Q: The target is a phage tail fiber assembly protein: MKAYQHIKNFKLTSTPPDNDFTRNAPPGTLFLVSEDGQEWYESQQLFSPDTAKIMYDADGVIWGVVNKPVSQRGDIYAVSMLWPVDMSVVEMDVDLCPDNCRGDGKWCYIDNCIKEIPVDYIGIAESKKSQLLAEAENIIQLLKRAVRLGMATDKERTRLEAWERYSVLVSRVDTAKPEWPQKPE

The starting design is a 90-residue minibinder: MKVRVLAEGEDYEFIIEPEEGQEVSDLGFETVKAQIATRLYEKFKELKLKEIEWSLEGQRLSLSIYNFSKENAERALEIIEEVLEEYDNN

A model of the two together, with the target as the first chain:
């Protein structure tokens, strides 16, 4: 019986080990090598067709999951669906992988177990606030440039005022109790 | 190689296929996939929470990206087109 694989910390490399795959690869092919020296394309053969495949980062956060058969690969749990740059790959019994586990950043792999990461609502709101402010700033700077250069239409002046007001309101959002203003347009 | 985009709200599917008369080997598709994945990961590293789902069936390589802004999808499309152009010029 073949041991289940757990191959850690694949990294991009320009000097992959010499094997049938790396020798015959077309120009521009990218290669990964794990911390113990295993080349990604060749190492795929080590994984069982019947196990769930989990890809996780250095903090244990899961970014890729193969927990269903892949019809394009002959209805196996094909590890080839993953691309583990700066990540580790582990296989496990399918029934140990929760059905709703996804590579969405909400799950972690710790001590050979999959656990759901508690939701950080304040952090989520802070990320959204930062994103909305950045979007607004880009739009405002373009419109301000048009106004400064005397090239702005009446519509653009109105739009500038609306986005400036929106930006101020977003900046004041309390991330502990967020109430998001409606975007202009 | 050519790419087309299917959008539904903030969810995007990029469908990559050979041009008429072009045939792409399995290794060619893996090369294109790896180049695209690596460049998208680097470009959008602040969005590691995004899930990229890949599929390859015959001569059709597709990727689905969820919760993506139109602006980010346009950037992703530019990256994909660059990779495909580089592939075709080799």
């Amino acid at each position: 019986m073949k041991a289940y694989q757990h191959i850690k910390n694949f990294k991009l490399t320009s000097t992959p080990p010499d094997n049938d795959f790396t020798r015959n690869a077309p120009p521009g092919t990218l290669f990964l090598v794990s911390e113990d020296g295993q080349e990604w394309y060749e190492s795929q053969q080590l994984f069982s067709p019947d196990t769930a495949k989990i890809m996780y980062d250095a903090d244990g956060v899961i970014w890729g999951v193969v927990n269903k058969p892949v019809s394009q690969r002959g209805d196996i749990y094909a590890v080839s669906m993953l691309w583990p740059v700066d990540m580790s790959v582990v296989e496990m019994d399918v029934d140990l992988c929760p059905d709703n586990c996804r590579g969405d950043g909400k799950w972690c792999y710790i001590d050979n177990c999959i656990k759901e990461i508690p939701v950080d609502y304040i952090g989520i709101a802070e990320s959204k606030k930062s994103q909305l402010l950045a979007e607004a700033e880009n739009i405002i700077q373009l419109l301000k440039r048009a106004v400064r250069l005397g090239m702005a239409t009446d519509k653009e002046r109105t739009r500038l005022e609306a986005w400036e007001r929106y930006s101020v309101l977003v900046s004041r959002v309390d991330t502990a109790k967020p109430e998001w203003p409606q975007k202009p347009e | 190689m050519k790419v087309r985009v299917l959008a539904e709200g903030e969810d995007y599917e990029f469908i990559i296929e050979p041009e008429e008369g072009q045939e792409v080997s399995d290794l060619g598709f893996e090369t294109v996939k790896a180049q695209i994945a690596t460049r998208l990961y680097e470009k959008f590293k602040e969005l590691k929470l995004k899930e990229i789902e890949w599929s390859l069936e015959g001569q059709r390589l597709s990727l689905s990206i969820y919760n993506f802004s139109k602006e980010n999808a346009e950037r992703a499309l530019e990256i994909i087109e660059e990779v495909l152009e580089e592939y075709d010029n080799n």

Where do they meet?

A: All structures and binding changes here come from computational prediction, not measurement. The binder's first helix supplies most of the contacts. Its Leu27 rests on target Pro26, while its Ala34, Ala37 and Thr38 meet target Trp83, with Gln35 and Thr38 against target Leu30. Binder Glu30 forms a salt bridge with target Arg73, and a binder loop reaches the target's Trp63 and Arg102.

Q: What does T31I, in that first helix, do in the opening round?

A: The modelled interface improves, and the variant becomes the incumbent, the design that further substitutions build on. Binder Thr31 hydrogen-bonds to target Thr29, whereas isoleucine lies against target Pro26. A nonpolar side chain plausibly suits the proline ring, though contacts also shift elsewhere, including a new hydrogen bond from the backbone of binder Gly58 to target Gln72.

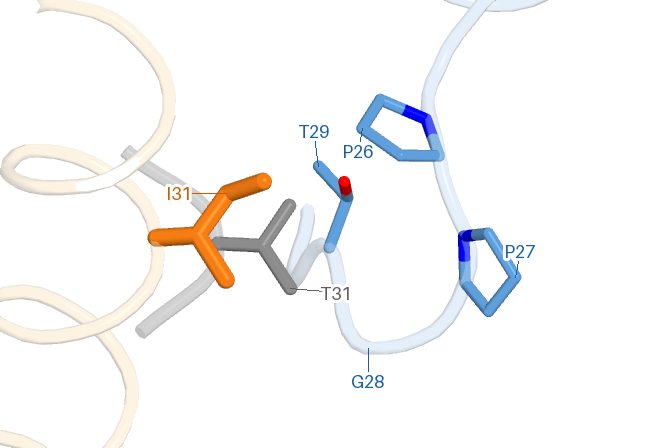
T31I is shown with the old side chain in gray, the new one in orange, and target Pro26, Pro27, Gly28 and Thr29 in blue. The close-ups each come from a single predicted structure, whose polar contacts are dashed; the discussion ignores those that don't recur across predictions.

Q: And A34L, one helical turn along?

A: It is predicted to be severely damaging and is dropped. Binder Ala34 sits against target Trp83, but with leucine the binder has no reliable placement. The likely reason is that the helix approaches the indole ring too closely to fit much more than a methyl group.

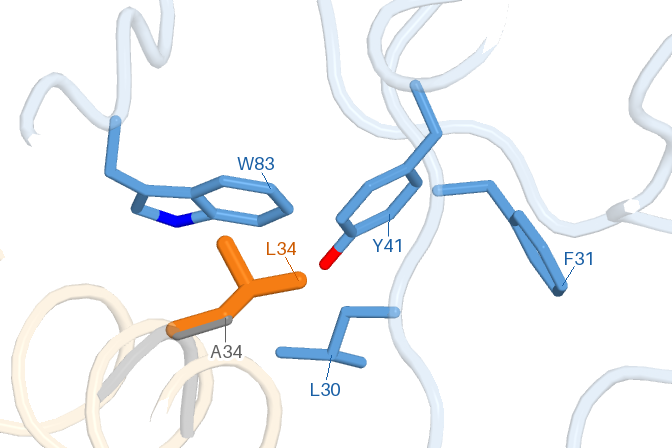
A34L is laid onto the earlier design's pose beside target Leu30, Phe31, Tyr41 and Trp83.

Q: What about K33T, next door?

A: Predicted binding is far weaker, so lysine stays. Binder Lys33 hydrogen-bonds to the backbone of target Ser80 and Met81, and the threonine variant cannot be positioned with confidence. Threonine is probably too short to make those bonds, and its branching near the backbone is less favorable in a helix.

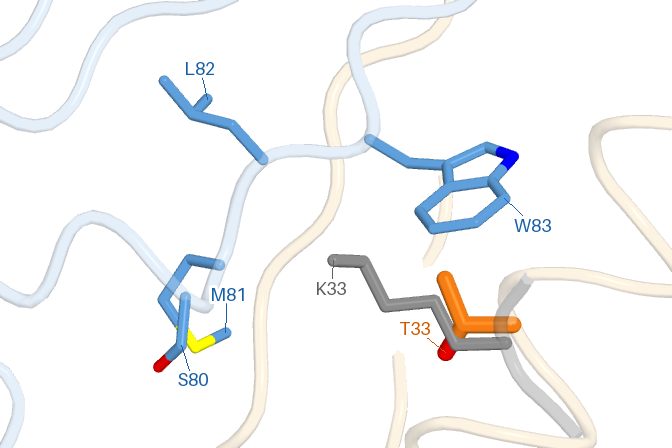
K33T appears with target Ser80, Met81, Leu82 and Trp83.

Q: How does E53Q fare in the binder's third strand?

A: It is predicted to be tolerated, with essentially no change, and the incumbent stands. Binder Glu53 forms a salt bridge with target Arg102, while neutral glutamine only grazes the target's Arg102, Gly103 and Asp104. That charge pair apparently contributes little in this design.

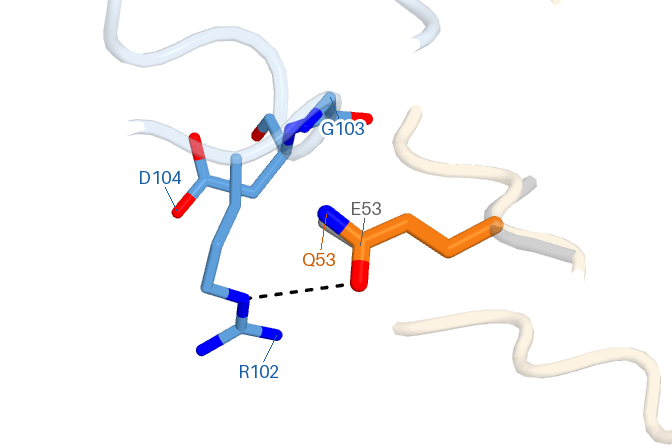
E53Q is shown near target Arg102, Gly103 and Asp104, with the old binder laid onto the new pose.

Q: Back in the first helix, what follows from I31M?

A: Predicted affinity is lower, and isoleucine is kept. Both side chains lie against target Pro26, so the contacts do not explain the difference.

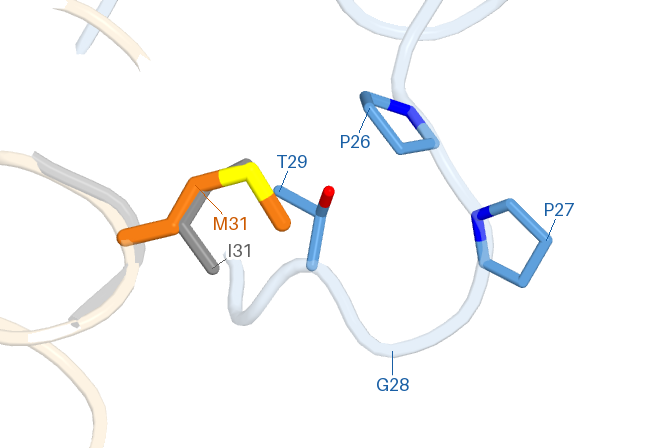
I31M appears beside target Pro26, Pro27, Gly28 and Thr29.

Q: And I52M, in the loop before the third strand?

A: This substitution is predicted to improve binding and is carried forward. Binder Ile52 only brushes target Trp63 and Gly103, and methionine has no consistent target contact at this stage. Direct contacts leave the gain unexplained.

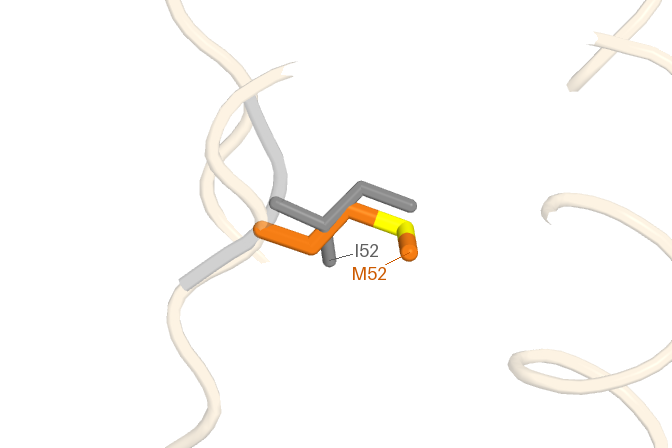
I52M is shown with no target residue close enough to be drawn.

Q: What happens with E57P, in the third strand?

A: The modelled interface deteriorates, so glutamate remains. Either residue makes only glancing contact with target Gln72. Elsewhere, binder Leu56 gains packing against target Met81, while binder Glu51 loses it against target Gly103. Proline restricts the backbone and lacks an amide hydrogen, so it may distort the strand.

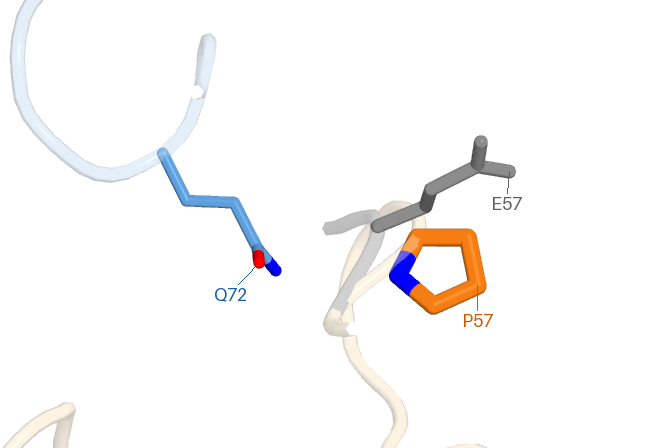
E57P is shown near target Gln72, with the old binder laid onto the new pose.

Q: The next round pairs Y41H in the first helix with Y87F in the second. How do they do?

A: Together they are predicted to impair binding, and neither is kept. Binder Tyr41 lightly touches target Val85 and Asp86, and histidine skims only Asp86. Binder position 87 has no lasting target contact with either ring. The cost could arise at the interface or within the binder's fold, and it cannot be assigned to one substitution.

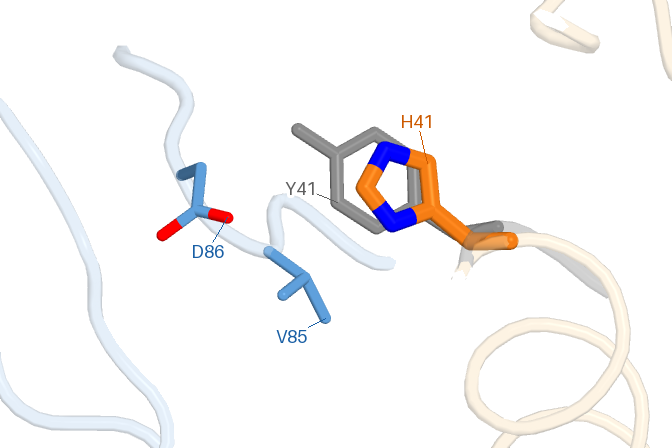
Y41H appears with target Val85 and Asp86.

Q: What about A34I in the first helix together with E51K in the loop?

A: Predicted affinity is far lower, and the pair is discarded. In the incumbent, Ala34 meets target Trp83, while binder Glu51 pairs with target Arg102 and lies against target Gly103 and Asp104. The variant has no dependable bound arrangement. Crowding at position 34 would echo A34L, and lysine could repel the arginine, but this round does not separate those effects.

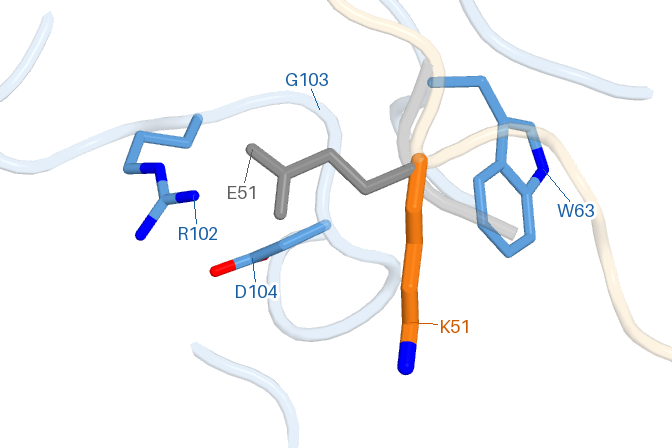
E51K is laid onto the earlier design's pose near target Trp63, Arg102, Gly103 and Asp104.

Q: How does L27H do, early in the first helix?

A: It gives weaker predicted binding and is set aside. Binder Leu27 nestles against target Phe21 and Pro26, while histidine holds no stable contact. The salt bridge from binder Glu51 to target Arg102 also goes. The more polar histidine seems a poor match for this hydrophobic patch.

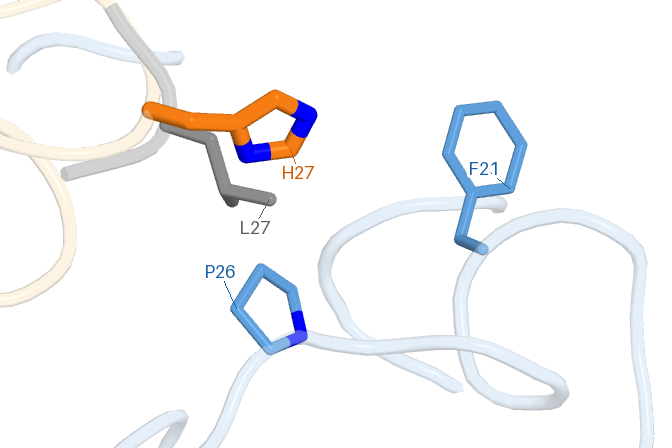
L27H is shown beside target Phe21 and Pro26.

Q: And L27M at the same position?

A: That is predicted to be advantageous, making a new incumbent. Methionine keeps leucine's contacts with target Phe21 and Pro26 and adds target Tyr41. Its longer, flexible side chain probably reaches more of the patch while remaining nonpolar.

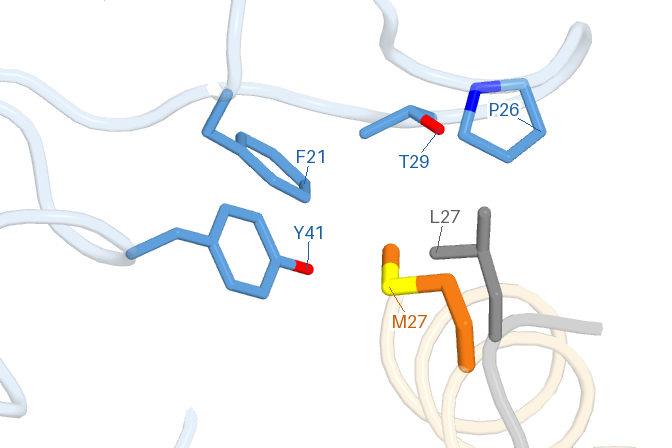
L27M is shown among target Phe21, Pro26, Thr29 and Tyr41.

Q: What does E30D do, a turn further along?

A: Predicted affinity is higher, and aspartate is adopted. In the incumbent, Glu30 no longer shows its starting salt bridge and merely skirts target Tyr41 and Ser80. Asp30 pairs with target Arg73, and binder Asp26 also comes against that arginine. The shorter side chain may place the same negative charge more suitably.

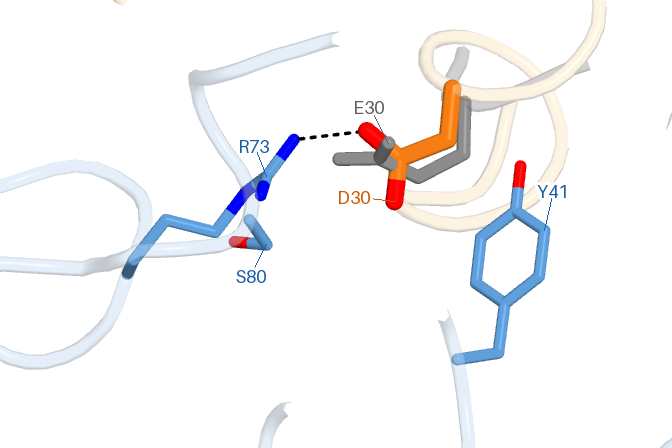
E30D appears with target Tyr41, Arg73 and Ser80.

Q: What comes of combining I31S in the helix with E51G in the loop?

A: The modelled interface improves, and both enter the incumbent. Binder Ile31 lies against target Pro26 and Gly28, whereas serine has no persistent contact. Binder Glu51 rests on target Trp63 and Asp104, whereas glycine scarcely reaches target Trp63 and Gly103.

The gains lie elsewhere: binder Ala37 settles on target Trp83, and binder Tyr41 on target Trp63 and Asp86, although binder Asp26 and Met27 lose some packing. Smaller residues may let the binder seat itself differently, but neither substitution can be credited alone.

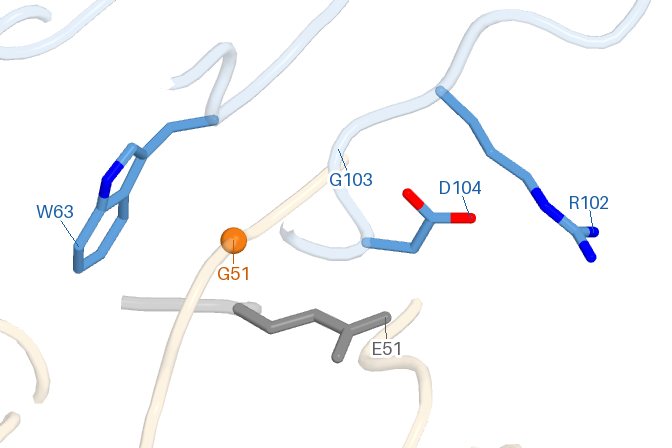
E51G is shown with target Trp63, Arg102, Gly103 and Asp104.

Q: And Y66S, in the fourth strand?

A: It is predicted to impair binding greatly, so tyrosine stays. Binder Tyr66 lies against target Arg102 and Asp104, and serine keeps neither contact. The backbone hydrogen bond of binder Met52 also switches from target Trp63 to Gly103. The broad aromatic ring may help hold this side of the binder in position.

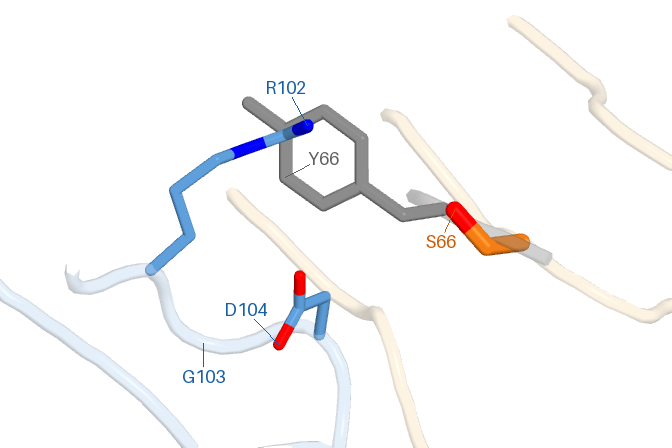
Y66S appears beside target Arg102, Gly103 and Asp104.

Q: Returning to the loop, how does M52W fare?

A: Predicted binding is weaker, and the incumbent holds. By now binder Met52 both packs against target Trp63 and shares a backbone hydrogen bond with it. Tryptophan keeps the packing but bonds to the backbone of target Gly103 instead, while binder Phe44 and Leu49 lose their hold on Trp63. Like charges also approach, with binder Lys33 near target Arg73 and binder Glu42 near target Asp86. The bulky ring probably shifts the fit.

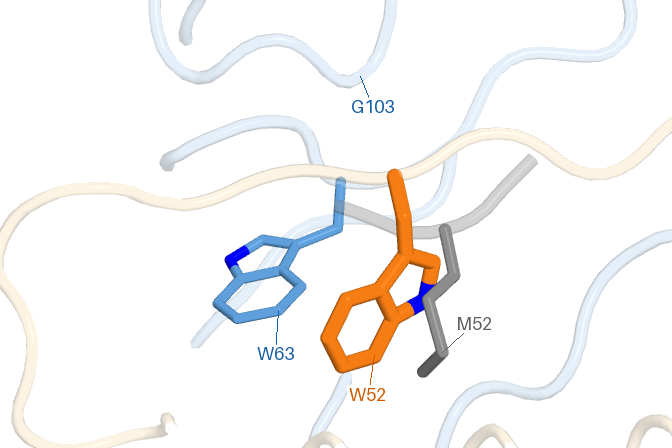
M52W is shown with target Trp63 and Gly103.

Q: What about M52L?

A: The modelled interface deteriorates sharply, and methionine is retained. Leucine still touches target Trp63, but the backbone bond disappears, as does the packing of binder Phe44 on that tryptophan. Since methionine also outranks isoleucine and tryptophan here, its slender, unbranched shape seems to matter more than hydrophobicity alone.

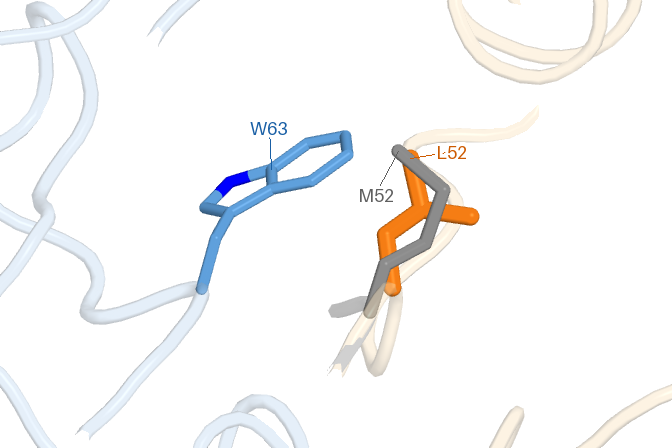
M52L appears beside target Trp63.

Q: And G51N, just before it in the loop?

A: Asparagine is predicted to be highly damaging, so glycine remains. Neither does much directly: glycine grazes target Trp63 and Gly103, and asparagine grazes target Asp104. However, binder Tyr41, Phe44 and Leu49 all lose their packing against Trp63. In this design, glycine's size or backbone freedom may permit the loop shape that gathers them there.

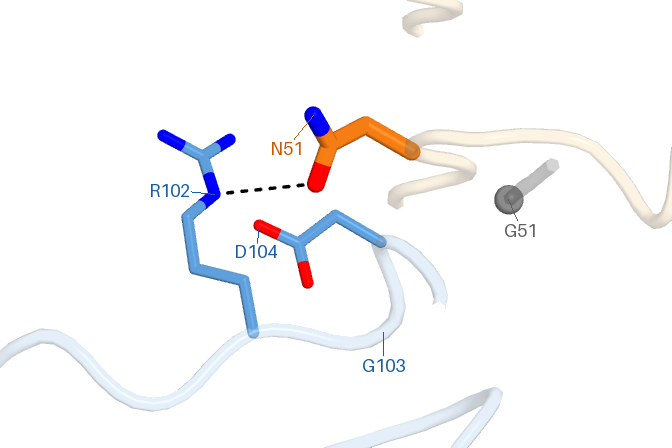
G51N is shown near target Arg102, Gly103 and Asp104, with the old binder laid onto the new pose.

Q: What does A37L do in the first helix?

A: Predicted affinity is much lower, and alanine is kept. Both residues contact target Trp83, but with leucine, binder Phe44 leaves target Trp63, binder Met52 loses its backbone bond to that residue, and binder Lys50 stops packing against target Gly105. The extra bulk plausibly props the helix away and disturbs the neighboring patch.

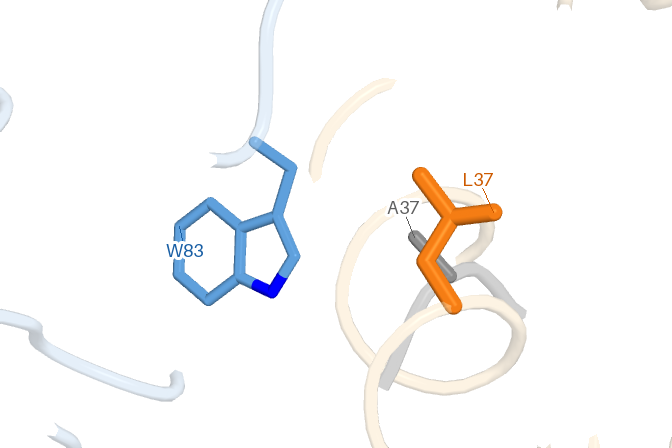
A37L appears against target Trp83.

Q: Which design ranks best overall?

A: The one carrying L27M, E30D, T31S, E51G and I52M relative to the start. Its predicted binding is far stronger than the starting design's, and its interface is modelled with confidence.

Its sequence is: MKVRVLAEGEDYEFIIEPEEGQEVSDMGFDSVKAQIATRLYEKFKELKLKGMEWSLEGQRLSLSIYNFSKENAERALEIIEEVLEEYDNN

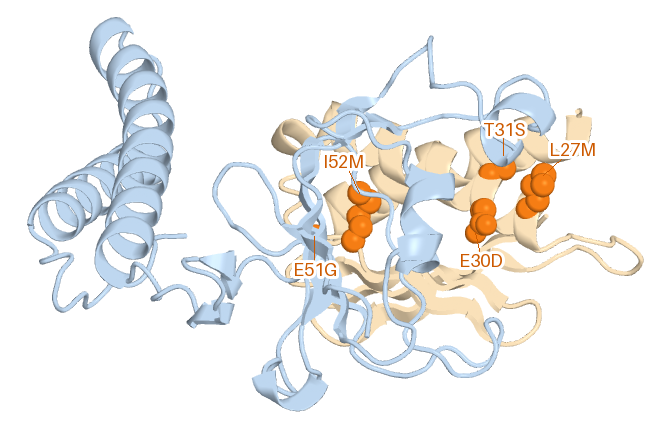
The whole final complex shows the target in pale blue and the binder in pale orange, with side chains that differ from the start as orange spheres.

Q: So what does this target want from a binder?

A: The predictions favor a helix lying close against target Trp83 and Leu30, with small alanines at binder positions 34 and 37 and Thr38 hydrogen-bonding to the tryptophan. Earlier in that helix, they favor flexible, nonpolar Met27 against target Pro26, acidic Asp30 joining Asp26 at target Arg73, and long Lys33 reaching the backbone of target Ser80.

A second patch centers on target Trp63, which gathers binder Tyr41, Phe44, Leu49 and Met52. Here the predictions prefer glycine at binder position 51, unbranched methionine at 52 with its backbone bonded to the target, and aromatic Tyr66 against target Arg102 and Asp104.

In the binder, they disfavor bulk at 34 or 37, histidine at 27, threonine at 33, asparagine at 51, branched or bulky replacements at 52, proline at 57 and serine at 66. Position 31 is less settled, since isoleucine outranks threonine and methionine, yet serine comes out ahead when paired with Gly51. A substitution is best judged by how both patches fit afterward, because a residue can keep its own contact while others lose theirs.